Researcher: The target is UPF0235 protein LA_1736 from Leptospira interrogans serogroup Icterohaemorrhagiae serovar Lai.

Target sequence: MKFTVYVKPNSKKVFFRKEEDGVLTIAVREPALEGKANEAVIESISKEMKVPKSKIRILSGQKNKKKIIEIDL

Starting minibinder: SQEAAEVAALKAEIDASENQIQDIIDRREDALTEDDFVMLYRMIHRIRMIGGGDDEVKDPEILRLRIALLKILREKVKAFVEKKAAEKAAAQNQ

The predicted pose of the binder on its target:
Amino acid sequence: MKFTVYVKPNSKKVFFRKEEDGVLTIAVREPALEGKANEAVIESISKEMKVPKSKIRILSGQKNKKKIIEIDL
Amino acid sequence: SQEAAEVAALKAEIDASENQIQDIIDRREDALTEDDFVMLYRMIHRIRMIGGGDDEVKDPEILRLRIALLKILREKVKAFVEKKAAEKAAAQNQ
Repeated sequence: MKFTVYVKPNSKKVFFRKEEDGVLTIAVREPALEGKANEAVIESISKEMKVPKSKIRILSGQKNKKKIIEIDL
Repeated sequence: SQEAAEVAALKAEIDASENQIQDIIDRREDALTEDDFVMLYRMIHRIRMIGGGDDEVKDPEILRLRIALLKILREKVKAFVEKKAAEKAAAQNQ
């Protein structure tokens, strides 16, 4: 299943929001440096949606705040 | 093809415009609530969905419309976050 995700890196406030249309808005403390914010996003999804990290992968937007993320169930 | 290159360039400009809006929001994050962030990012998303899904549209005229709307949204976001910052500063002086 594919999700559109808007990521707020370097955030002083950490949150996870899922809207009725399935769009995710995720704030993480980690910087937008390669891998750090992305790893925190995967961790946030894993925790909040109760899925293993191995089933979460970023399909597009590795360097963008807007990402397409696939969750295999 | 030349059309595929034009579409790719327009999509890159859309991404750049969104990043500019997100940077404006992040600069004022201390003045914004979680609901404010979600609302502002959803406005960006609504523009991306004009004329179809995010990756489904290849019509350059629709992509140019999204760019034009993102430029308008950028100015509205600037005004909104500056108002929120001014309100926070005023409250801190009480």

All structures and binding outcomes here are computed predictions, not experimental measurements.

The first trial combines p.Glu34Ile and p.Val38Gln in the binder's second helix. Glu34 rests against target Phe15 and forms a salt bridge with target Arg17, while Val38 touches target Arg17, Glu19 and Thr25. Tighter or looser binding?

Modeller: Looser, as predicted, so the starting sequence remains the working design. No reliable bound arrangement emerges. Losing a charge pair or crowding the surface beside binder position 38 could each contribute.

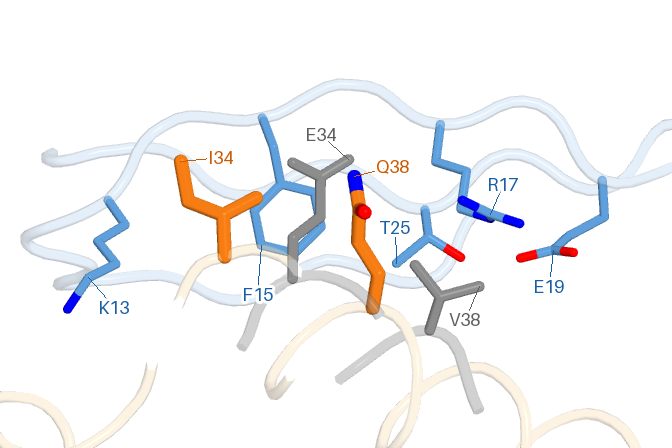
Changes p.Glu34Ile and p.Val38Gln near target Phe15, Arg17, Glu19 and Thr25, with old side chains gray, new ones orange and target residues blue. Dashes in these pictures mark polar contacts in a single prediction; the text counts only contacts that most of the models share.

Researcher: Binder Gln22, in the first helix, leans on target Lys65. What's the binding outcome of p.Gln22Tyr together with p.Glu34Trp, beside target Phe15 and Arg17?

Modeller: A predicted reduction, and neither change is kept. The binder's placement is again uncertain. Both trials remove its Glu34, which hints that the pairing with target Arg17 matters, though neither isolates it.

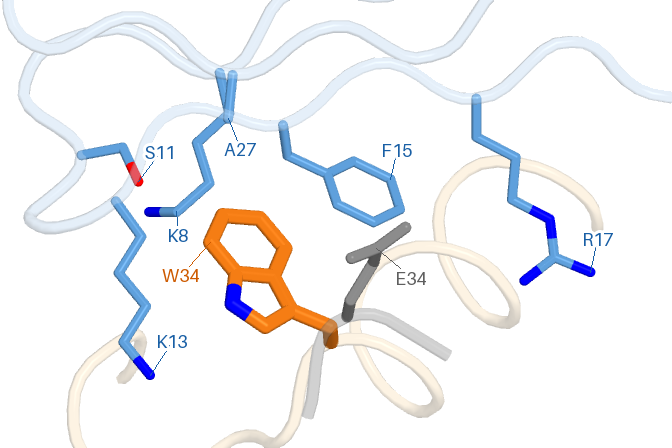
Change p.Glu34Trp near target Lys13, Phe15 and Arg17.

Researcher: Your verdict on p.Gln22Leu alone, at that contact with target Lys65: a help, a hindrance, or neither?

Modeller: Neither, really, for predicted binding, so Gln22 stays. Leucine still touches target Lys65, but the binder loses hydrogen bonds to target Lys13 and Tyr6 and some packing against Lys66. Simply making this position greasier seems to offer little.

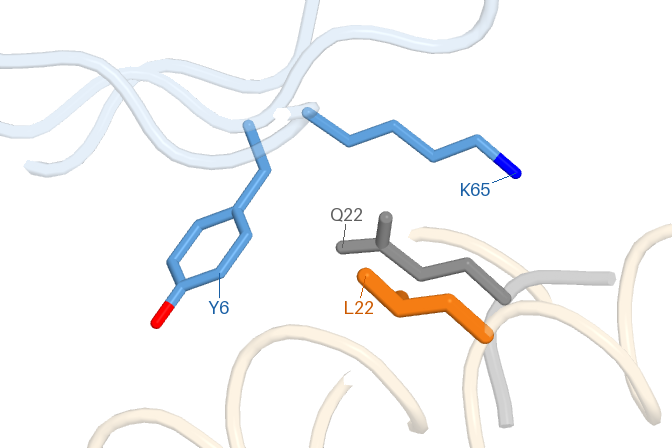
Change p.Gln22Leu near target Tyr6 and Lys65.

Researcher: Binder Arg48, in the second helix, lies against target Lys66. Tighter or looser after p.Arg48Gly?

Modeller: Tighter in the prediction, and this becomes the working design. Glycine makes no lasting target contact, but binder Glu18 gains a salt bridge to target Lys66. Removing the arginine probably relieves repulsion between two positive charges and leaves the lysine free to pair with an acid.

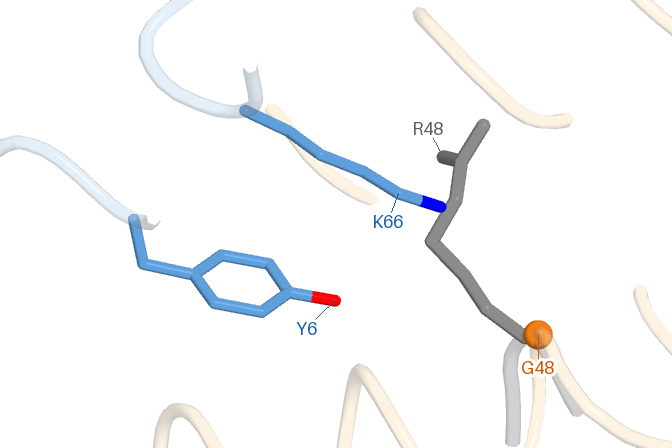
Change p.Arg48Gly near target Tyr6 and Lys66.

Researcher: What's the binding outcome of p.Val38Ala, where the binder's valine meets target Arg17, Glu19 and Thr25?

Modeller: A large predicted reduction, so valine stays. Alanine reaches only target Arg17. Binder Glu34 loses its hold on that arginine and binder Phe37 leaves target Lys8, although binder Ile44 now touches target Tyr6. Valine's branched side chain likely fills space that keeps neighbouring contacts aligned.

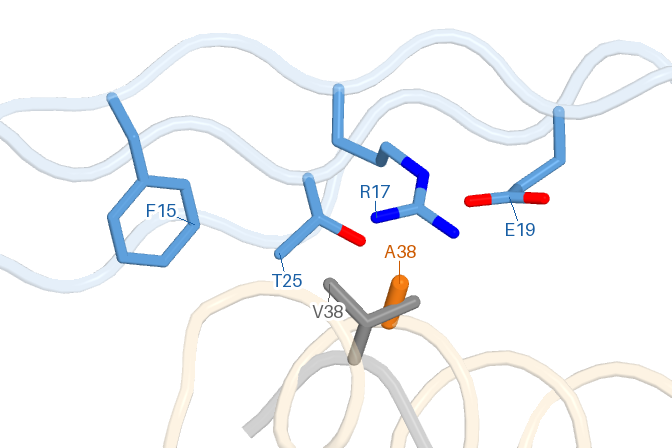
Change p.Val38Ala near target Phe15, Arg17, Glu19 and Thr25.

Researcher: Binder Glu18 pairs with target Lys66, binder Asp23 with target Lys65, and binder Arg42 with target Glu19 and Asp21. Are p.Glu18Asp, p.Asp23Trp and p.Arg42Asn together a help, a hindrance, or neither?

Modeller: A major hindrance to predicted binding, and all are dropped. In the binder, Asp18 only grazes target Lys66, Trp23 finds no stable partner, and Asn42 hydrogen-bonds to target Glu19. Binder Arg46 picks up target Asp21, but contacts with target Lys8, Phe15 and Thr25 are lost. Giving up several salt bridges at once is the likely cost.

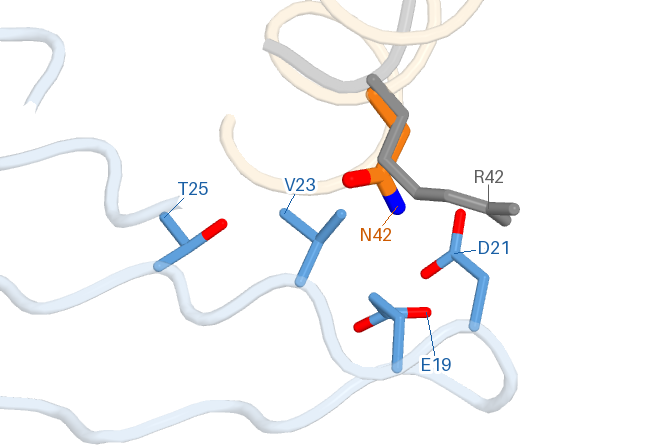
Change p.Arg42Asn near target Glu19, Asp21, Val23 and Thr25.

Researcher: In the binder's first helix, Glu29 pairs with target Lys8 and hydrogen-bonds to the backbone of target Lys12, whose charge is met by binder Asp30. Tighter or looser after p.Glu29Arg and p.Asp30Arg?

Modeller: Far looser, by prediction, so the working design stands. The complex is too uncertain to read contacts from, but placing positive charges opposite lysines presumably turns attraction into repulsion.

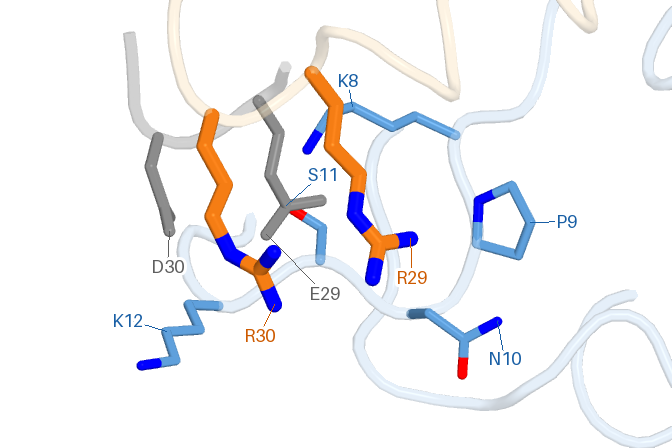
Changes p.Glu29Arg and p.Asp30Arg near target Lys8, Asn10 and Lys12.

Researcher: Along the binder's second helix, Asp35 pairs with target Arg17, Phe37 touches target Lys8 and Phe15, Tyr41 meets target Tyr6 and Thr25, and His45 contacts target Thr4, Tyr6 and Val23. What's the outcome of p.Asp35Glu, p.Phe37Glu, p.Tyr41Arg and p.His45Asn?

Modeller: A large reduction in predicted binding, with no dependable placement, and the set is discarded. It replaces three rings facing the target's strands, which may remove too much packing, but no single change can be blamed.

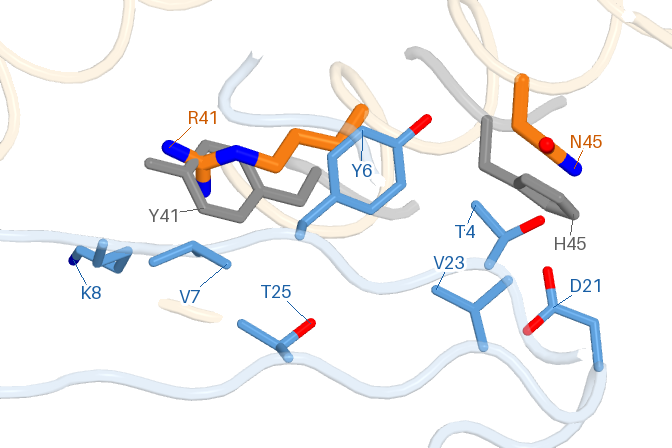
Changes p.His45Asn and p.Tyr41Arg near target Thr4, Tyr6, Val23 and Thr25.

Researcher: Binder Asp30 forms a salt bridge with target Lys12. Is p.Asp30Glu a help, a hindrance, or neither?

Modeller: Neither, really, in the prediction, so aspartate stays. Glutamate keeps the bridge and also lies along the lysine. Charge appears to matter more here than length.

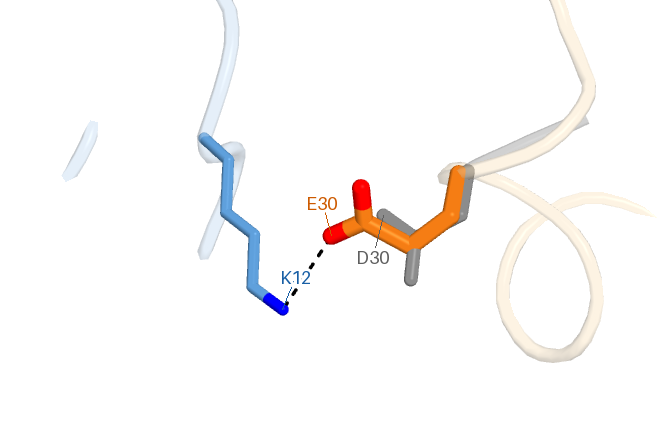
Change p.Asp30Glu near target Lys12.

Researcher: Binder Gln22 touches target Lys65, binder Glu29 engages target Lys8 and Lys12, and binder Arg46 has no regular target partner. Tighter or looser after p.Gln22Phe, p.Glu29Asp and p.Arg46Lys?

Modeller: Tighter, as modelled, and all three enter the working design. Binder Phe22 touches target Tyr6 as well as Lys65. Binder Asp29 keeps the bridge to target Lys8 but loses the backbone hydrogen bond, and some packing on target Glu19 and Thr4 goes too. The new contact between rings is a plausible source of the gain, though it isn't isolated.

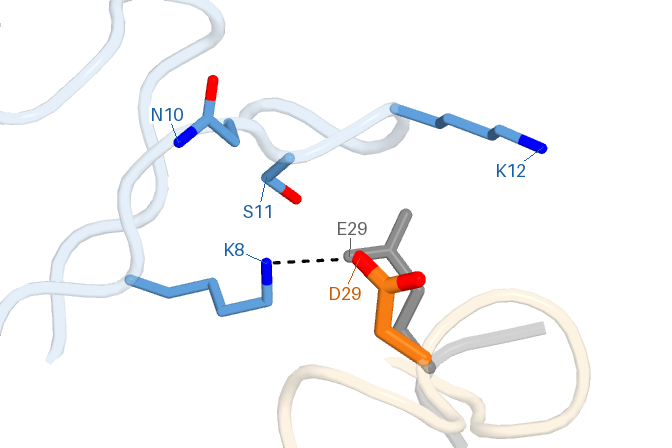
Change p.Glu29Asp near target Lys8 and Lys12.

Researcher: What's the binding outcome of p.Arg28His, p.Asp29Glu, p.Ile44Thr and p.Lys46Arg? Of these binder residues, only Asp29 consistently touches the target, at Lys8.

Modeller: A slight predicted improvement, and all are carried forward. The binder's restored Glu29 keeps its bridge and again reaches the backbone of target Lys12, while binder His45 regains target Thr4. The other new residues make no lasting target contact. Glutamate's longer reach may help, but indirect effects of its companions can't be excluded.

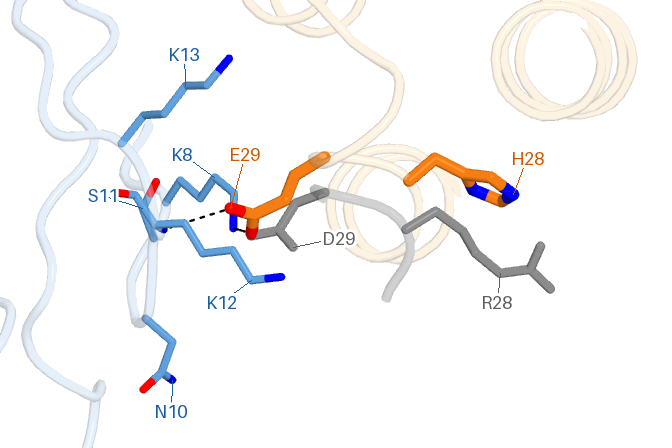
Changes p.Asp29Glu and p.Arg28His near target Lys8, Lys12 and Lys13.

Researcher: In the binder, Phe22 touches target Tyr6 and Lys65, Glu29 holds target Lys8 and Lys12, Asp35 pairs with target Arg17, and His45 hydrogen-bonds to target Tyr6. Your verdict on p.Phe22Tyr, p.Glu29Tyr, p.Asp35Glu and p.His45Tyr: help, hindrance, or neither?

Modeller: A major predicted hindrance, so none is kept. The binder shifts. Its Tyr22 hydrogen-bonds to target Tyr6, its Glu35 retains target Arg17, and its Tyr45 spreads over target Tyr6, Glu19, Val23 and Thr25. Binder Tyr29 cannot form a salt bridge, and binder Asp23 and Asp26 lose theirs to target Lys65, which pairs with binder Asp15 instead. The added bulk may push the charged partners out of register.

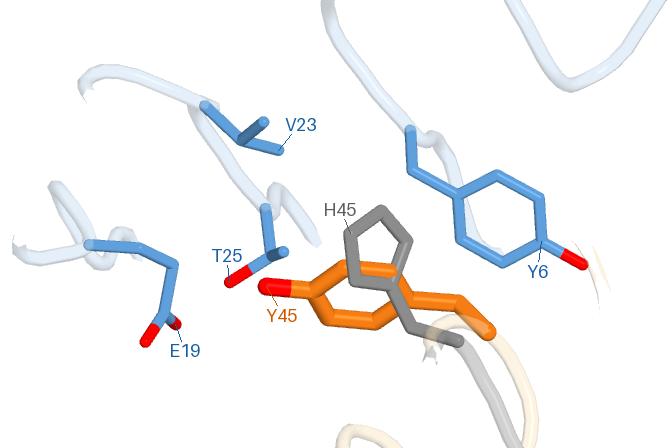
Change p.His45Tyr near target Tyr6, Glu19, Val23 and Thr25, with the old binder overlaid on the new pose.

Researcher: Binder Phe37 sits against target Lys8 and Phe15, and binder Tyr41 against target Tyr6. Tighter or looser after just p.Phe37Glu and p.Tyr41Arg?

Modeller: Tighter, by prediction, and both join the working design. Binder Glu37 forms salt bridges with target Lys8 and Lys13, binder Arg41 lies against target Tyr6, and binder Phe22 also reaches target Lys66. An acid plausibly suits those lysines. Both changes were in the discarded set with p.Asp35Glu and p.His45Asn, so those companions, or the different background, probably explain that loss.

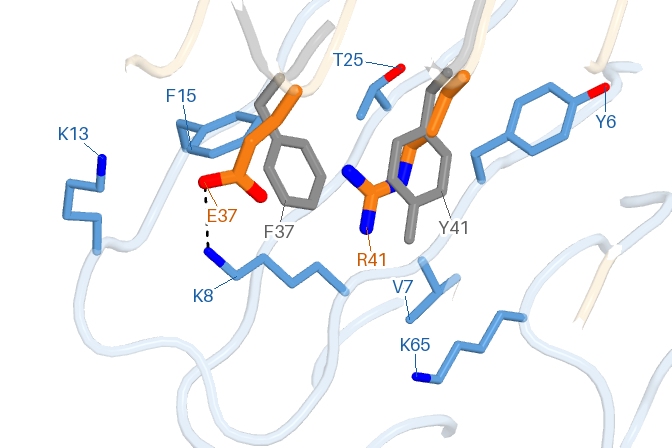
Changes p.Phe37Glu and p.Tyr41Arg near target Tyr6, Lys8, Lys13 and Phe15.

Researcher: What's the binding outcome of p.Arg41Tyr alone, at that contact with target Tyr6?

Modeller: A predicted reduction, so arginine stays. Tyrosine still touches target Tyr6, and new contacts appear with target Asn64, Lys13 and Phe15. However, binder Phe22 and Asp54 lose target Lys66, and binder His45 loses target Thr4. With binder Glu37 present, arginine seems to seat the helix better, though its own contact doesn't explain why.

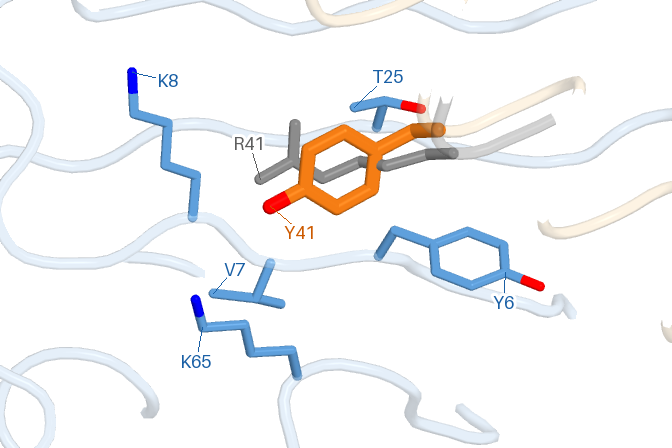
Change p.Arg41Tyr near target Tyr6, Lys8 and Thr25.

Researcher: Which design comes out best overall?

Modeller: The one carrying p.Gln22Phe, p.Arg28His, p.Phe37Glu, p.Tyr41Arg, p.Ile44Thr and p.Arg48Gly. It is predicted to bind far better than the start, with a confidently modelled interface.

Final sequence: SQEAAEVAALKAEIDASENQIFDIIDRHEDALTEDDEVMLRRMTHRIGMIGGGDDEVKDPEILRLRIALLKILREKVKAFVEKKAAEKAAAQNQ

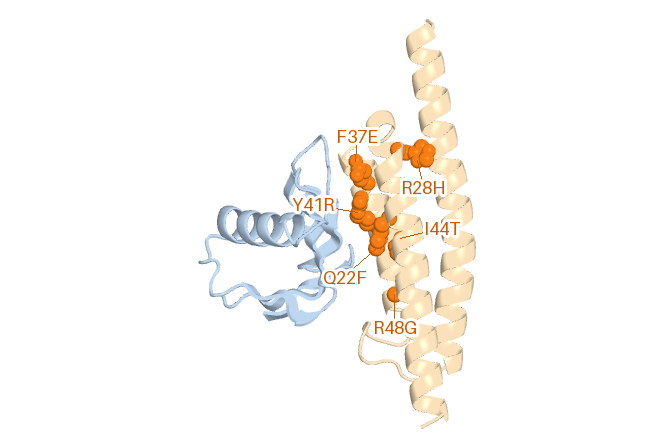
The final complex, with the target pale blue, the binder pale orange and side chains that differ from the start as orange spheres.

Researcher: What does this target want from a binder?

Modeller: The predictions favor acids facing its many positive side chains. Binder Glu18 and Asp54 meet target Lys66, binder Asp23 and Asp26 meet target Lys65, and binder Glu34 and Asp35 meet target Arg17. Binder Glu29, Glu37 and either acid at position 30 cover target Lys8, Lys12 and Lys13. The charges reverse where binder Arg42 faces target Glu19 and Asp21.

Against the target's strands, they favor a compact, branched valine at binder position 38, with binder Phe22, Arg41 and His45 gathered around target Tyr6. Single changes support the binder's Val38, Arg41 and Gly48, while most other preferences rest on contacts and grouped changes.

They disfavor arginine at binder position 48 and trimming Val38 to alanine. Less certainly, they warn against reversing or removing paired charges, replacing binder His45, and adding several bulky rings at once.